# Shaping a minibinder against the acetolactate synthase small subunit

The surface this binder covers on the acetolactate synthase small subunit runs along an exposed β-strand, with a helix and several loops nearby. It offers a mixture of backbone groups, hydrophobic side chains and acidic residues. The binder is a 65-residue miniprotein built from helices and strands.

Target sequence: MLHVPQPRGERPMKSHYSDAPQAQPVARHTLAVLVDNEPGVLARISGMFSGRGYNIESLTVSETEHEQHRSRITIVTSGTAGVIEQIKAQLERLVPVHRVDDLTTHGEALERELALVKVVGRGDHRVEALRLAQAFGARTVDATLNSFIFEYTGTIDEVERFIKVMAEAGLVEVARTGIAALIRGSEGL

Starting binder sequence: MSLPELLRSIKERAEEIASKYGLDAARAYMKEQAYRNLRIPGIKVILELRVKVGDRTHLGIVSVR

In silico complex, binder last:
Amino acid sequence: MLHVPQPRGERPMKSHYSDAPQAQPVARHTLAVLVDNEPGVLARISGMFSGRGYNIESLTVSETEHEQHRSRITIVTSGTAGVIEQIKAQLERLVPVHRVDDLTTHGEALERELALVKVVGRGDHRVEALRLAQAFGARTVDATLNSFIFEYTGTIDEVERFIKVMAEAGLVEVARTGIAALIRGSEGL
Amino acid sequence: MSLPELLRSIKERAEEIASKYGLDAARAYMKEQAYRNLRIPGIKVILELRVKVGDRTHLGIVSVR
């Protein structure tokens, strides 16, 4: 497997093995943030992300099941492993934040999302859209002579991949429910 | 007001509205509250609450950008 390291800064060419650290991959992470009964937590999280230029894809605010003075904030963000650890550390330093868990690295978390995807096309494009949606196991929930709406449920990555593929097949609209996430097994949170 | 207090307030009012006027009205109330209190410009914010009506619990989900 041939690998071409990326030079850092103004380096002209690949040189010695130790001259440039290997770039870490960017990945999507889902962070669960438990917040205490303190004012202004959402504004503080928003300000932290804006001020540092971190990328937020979505932010879900929800109640916890059993802790009456806490709320859950689920943040979908992207970055390298180092950036994600930096985000965790910054969140954990906020006074109203009780705990931050990275559900993506947990390995036992189940994440699901439902999307509705509308595609428009005629002839071969319409047939291709249907074939692609069927390959993903999406459910056809509406059809006209030149359009479909498909319902697809999966992990965040599966939903994103489905949307990306359908973008090549006449996608005109997407509606997403947001992410539901549970740790697998018999333990509750 | 803290976030847990805000969510409890929204949840309790949404439950009253759902009981009196139905789940669609409760969802509209949740959307209004998310827009007023939870919106972050440029970020999709999702509010998710369990809304109890009688002995049934409904998952209410709304989003704002």

Every structure and binding outcome here comes from prediction, and none has been measured. Each design makes a substitution in the parent sequence, meaning the best sequence so far, and is compared with it.

## V64I

Q: Binder Val64 lies in the second strand. What does lengthening it to isoleucine do?

A: V64I is predicted to strengthen binding and enters the parent sequence. Neither residue makes steady contact with the target, so the interface does not explain the gain. Binder Arg50 even stops packing against target Glu65.

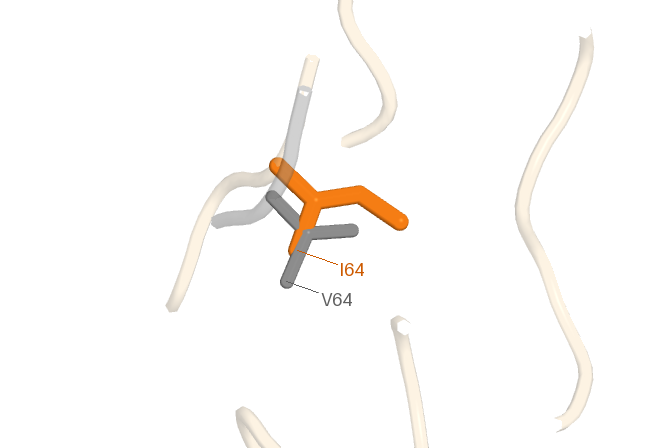
V64I, with the old side chain gray and the new one orange; target residues, blue in these close-ups, are too distant to appear here. Dashes in these pictures mark polar contacts in a single prediction; a bond that most other predictions lack is treated as absent in the text.

## L49K

Q: Can lysine replace Leu49 in the binder's first strand?

A: L49K is predicted to weaken binding greatly, so leucine stays. Leu49 rests against target Glu63, which might seem a good partner for a positive charge, yet the variant cannot be placed reliably on the target. Leucine's hydrophobic bulk may support the interface or the binder's own fold.

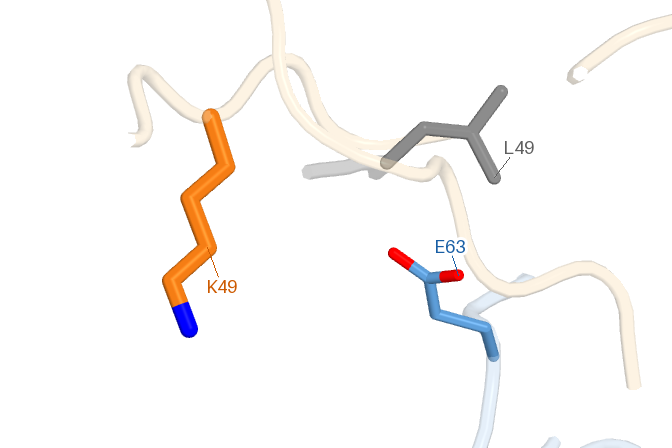
L49K beside target Glu63, with the variant laid onto the parent's pose.

## I46L

Q: Does it matter if Ile46, also in the binder's first strand, becomes its isomer leucine?

A: I46L is predicted to weaken binding and is dropped. Both residues form backbone hydrogen bonds with target Leu59 and Val61 and lie against target Thr60, while leucine also reaches target Gly178. Since the old contacts survive, the cost may lie in losing isoleucine's β-branch, which favors a strand conformation.

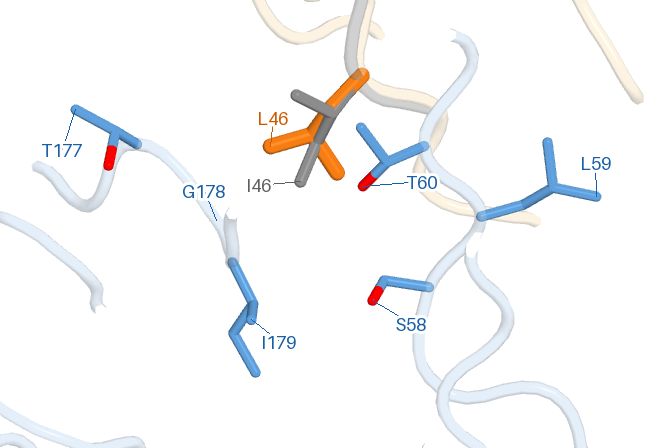
I46L near target Leu59, Thr60 and Gly178, with the old binder laid onto the new pose.

## L3F

Q: Leu3 begins the binder's first helix. How does phenylalanine fare there?

A: L3F is predicted to weaken binding sharply, and the parent sequence stands. Leucine nestles among target Val41, Leu42, Val61, Ser71 and Ile73, whereas the variant has no dependable bound arrangement. This largely hydrophobic pocket probably cannot accommodate a rigid aromatic ring.

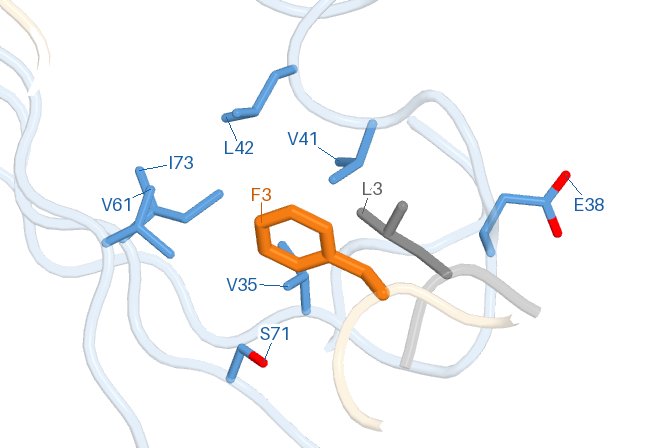
L3F among target Val35, Val41, Leu42, Val61 and Ile73.

## P4N

Q: What happens when the next binder residue, Pro4, becomes asparagine?

A: The substitution is predicted to weaken binding and is set aside. Proline sits against target Asn37, His69, Arg70 and Ser71. Asparagine keeps the His69 packing, hydrogen-bonds to the backbone of target Gln68 and Arg70, and bonds to Ser71 through its own backbone. These bonds may not repay the lost packing and the cost of stripping water from a polar side chain.

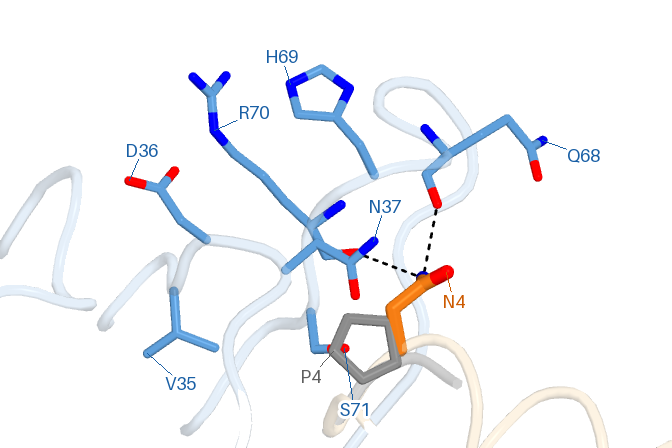
P4N beside target Asn37, Gln68, His69, Arg70 and Ser71.

## S2G

Q: Binder Ser2 lies just before the first helix. What if glycine takes its place?

A: Predicted to strengthen binding, S2G joins V64I in the parent sequence. Serine hydrogen-bonds to target Asn37 and leans on both it and Glu38, whereas glycine only grazes that loop. Meanwhile, the backbone of binder Glu5 gains a hydrogen bond to Asn37, suggesting that glycine lets the start of the helix settle more favorably.

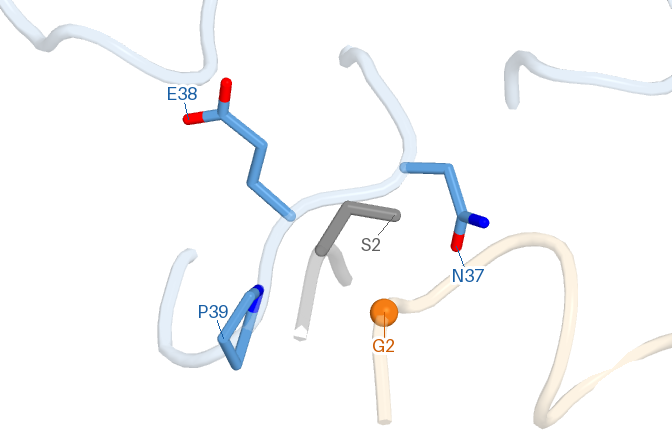
S2G next to target Asn37, Glu38 and Pro39.

## I40K

Q: What does lysine do in place of Ile40, in the loop after the binder's second helix?

A: I40K is predicted to weaken binding severely and is discarded. Isoleucine covers Leu42 and Ser46 on a target helix, and with lysine the modelled complex becomes uncertain. A likely reason is that a charged group is a poor cover for this partly hydrophobic patch.

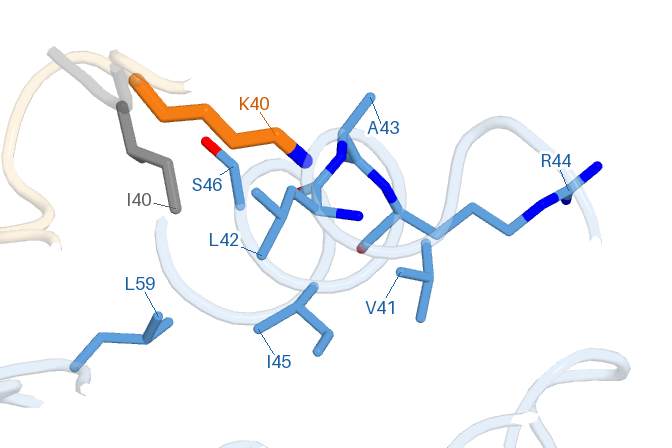
I40K near target Leu42 and Ser46, with the variant laid onto the parent's pose.

## I46W

Q: Back in the binder's first strand, how does tryptophan compare with Ile46?

A: It is predicted to weaken binding by a wide margin, so isoleucine remains. Tryptophan keeps the backbone bonds and the contact with target Thr60, and extends to target Arg176 and Thr177. Binder Val45 now touches target Leu59, but binder Lys44 loses its backbone bond to that residue. The large ring may distort the strand pairing. As with leucine, reaching more of the target brings no predicted benefit.

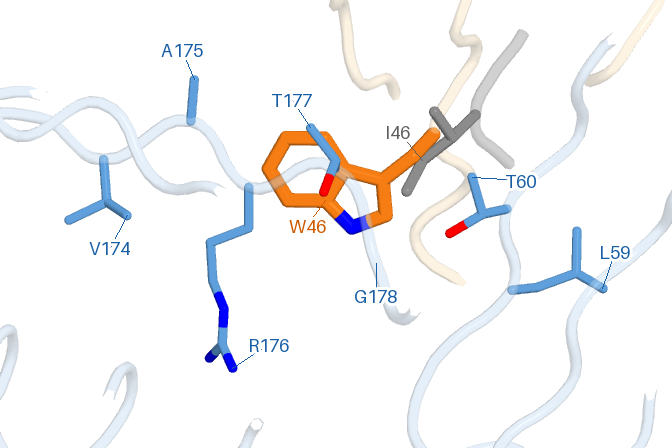
I46W with target Leu59, Thr60, Arg176 and Thr177.

## E5I

Q: Glu5 is a charged residue in the binder's first helix. What follows from making it isoleucine?

A: E5I is predicted to leave binding about the same and is not adopted. Packing against target Asn37 replaces this position's backbone hydrogen bond to it, while binder Gly2 picks up a backbone bond to Asn37. The changes may simply offset one another.

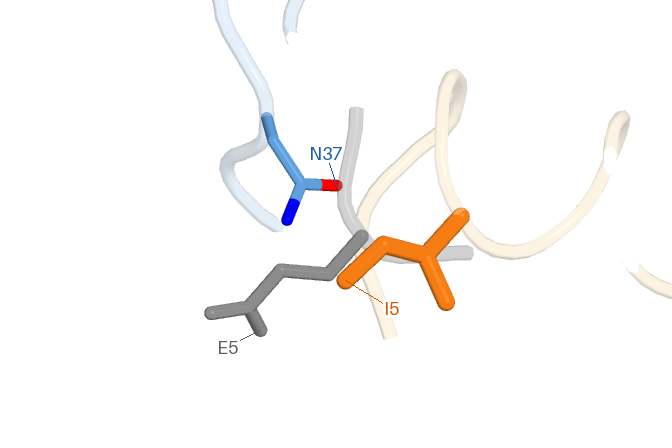
E5I alongside target Asn37.

## K11H

Q: Farther along that helix, can histidine stand in for binder Lys11?

A: K11H is predicted to weaken binding greatly, and lysine is retained. Lysine forms a salt bridge with target Glu63. Histidine, shorter and mostly uncharged, still touches Glu63 but offers a hydrogen bond instead. Binder Leu3 and Leu7 also lose contact with target Val61, and binder Arg50 loses its backbone bond to Glu63. New packing elsewhere apparently cannot make up for these losses and the missing charge pair.

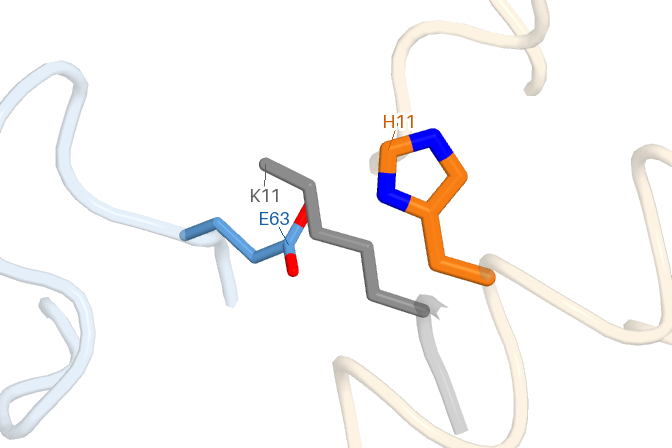
K11H beside target Glu63.

## I64V

Q: With Gly2 now in the binder, what does returning Ile64 to valine do?

A: The reversal is predicted to leave binding essentially unchanged, and the parent sequence keeps isoleucine. Again, neither residue has a lasting contact with the target. The earlier benefit may depend on the surrounding sequence or reflect variation among predictions.

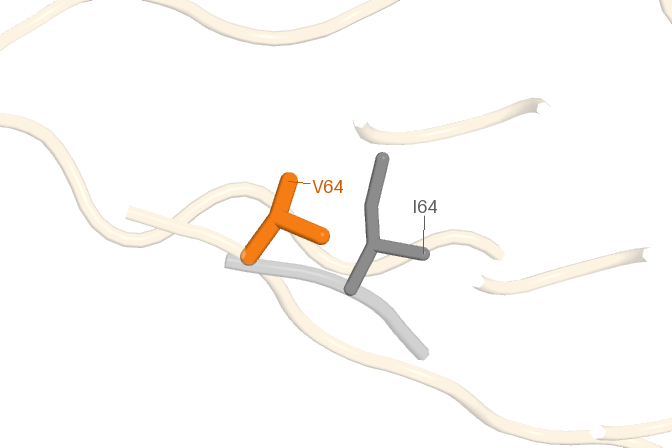
I64V, with no target residue near enough to draw.

## L3K

Q: How does flexible, charged lysine fare in place of binder Leu3?

A: L3K is predicted to weaken binding drastically and goes no further. In this parent, leucine fits among target Val35, Val41, Val61, Ser71 and Ile73, while the lysine variant yields no trustworthy placement. Burying a charge there is probably costly. Together with L3F, this suggests that the pocket selects for both shape and hydrophobicity.

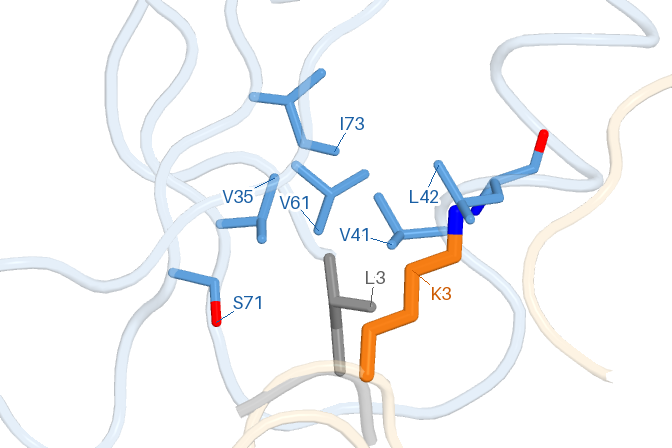
L3K laid onto the parent's pose, among target Val35, Val41, Val61, Ser71 and Ile73.

## K11R

Q: What if binder Lys11 becomes arginine?

A: Predicted binding holds roughly level, so the parent sequence keeps lysine. Arginine preserves the packing and salt bridge with target Glu63, although binder Arg50 loses its own hold on that residue and binder Gly2, Leu7 and Leu47 gain contacts. Set beside histidine, this suggests that position 11 needs a long, positively charged side chain.

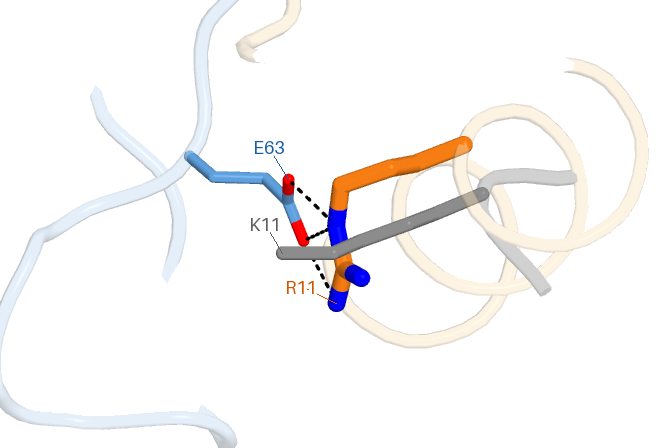
K11R next to target Glu63.

## P4A

Q: How does alanine compare with Pro4 in the binder's first helical turn?

A: P4A is predicted to strengthen binding and is carried forward. Alanine still lies against target Asn37, His69 and Arg70. It gives up proline's packing with target Asp36 and Ser71, but its backbone hydrogen-bonds to Asn37 and Ser71. Binder Leu3 also gains a backbone bond to Asn37 while losing contact with target Val41.

Replacing proline frees a backbone NH, but asparagine does that too and fares worse. Alanine's advantage probably comes from combining an available backbone with a compact, nonpolar side chain.

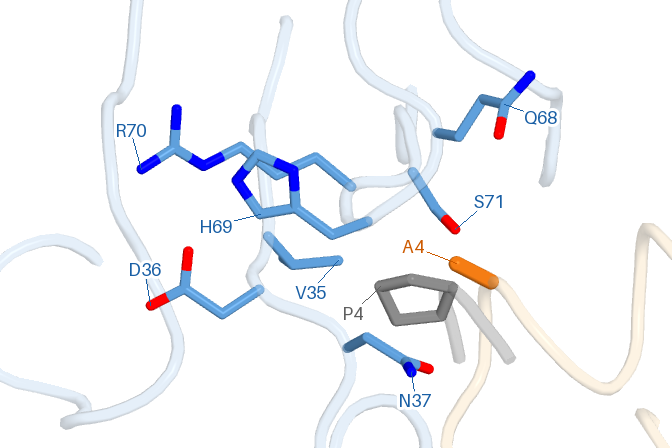
P4A among target Asp36, Asn37, His69, Arg70 and Ser71.

## E5D

Q: What does shortening binder Glu5 to aspartate do?

A: E5D is predicted to make little difference to binding, so glutamate stays. Aspartate keeps the backbone bond to target Asn37 and trades packing against it for a side-chain hydrogen bond. As with isoleucine, the position seems to tolerate different ways of meeting Asn37.

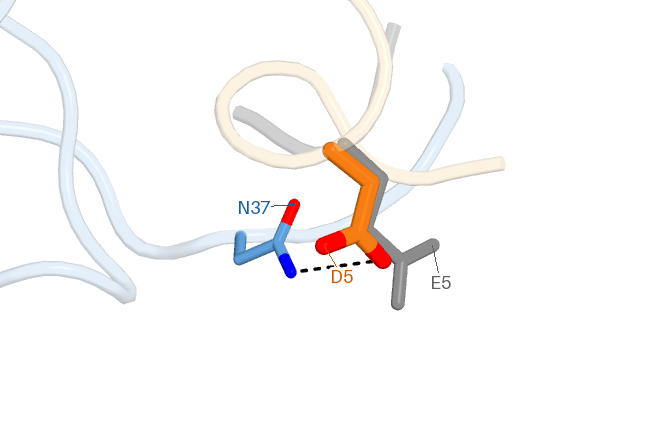
E5D beside target Asn37.

## What this target wants from a binder

The best design overall is S2G/P4A/V64I, which is predicted to bind far more strongly than the starting sequence and has a confidently modelled interface.

Final binder sequence: MGLAELLRSIKERAEEIASKYGLDAARAYMKEQAYRNLRIPGIKVILELRVKVGDRTHLGIVSIR

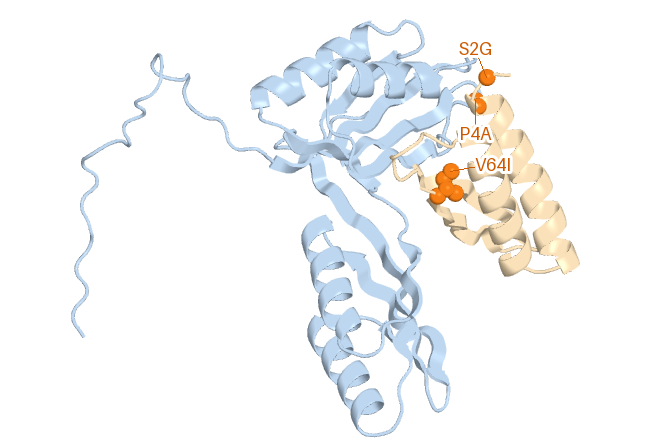
The whole final complex, with the target pale blue, the binder pale orange and the S2G/P4A/V64I side chains as orange spheres.

The predictions favor a binder that pairs with the target's exposed strand, here through the backbones of binder Lys44, Ile46 and Glu48 against target Leu59 and Val61. At binder position 46, β-branched isoleucine is preferred to leucine and especially to tryptophan.

Around that pairing, they favor aliphatic side chains: binder Leu3 in the pocket by target Val61 and Ile73, binder Ile40 against the target helix, and binder Leu49 in the first strand. Lysine at any of these positions is strongly disfavored, as is phenylalanine at position 3. Positive charge is better placed at binder position 11, where lysine or arginine pairs with target Glu63. Binder Arg50 also forms modelled salt bridges with target Glu63 and Glu65, though no substitution tests it.

Near target Asn37, the predictions favor small binder residues, glycine at position 2 and alanine at position 4, with the helix backbone supplying hydrogen bonds. Binder position 5 is tolerant, and the case for isoleucine at position 64 is mixed. Extra contacts alone are an unreliable guide, since both P4N and I46W make new ones and are predicted to weaken binding.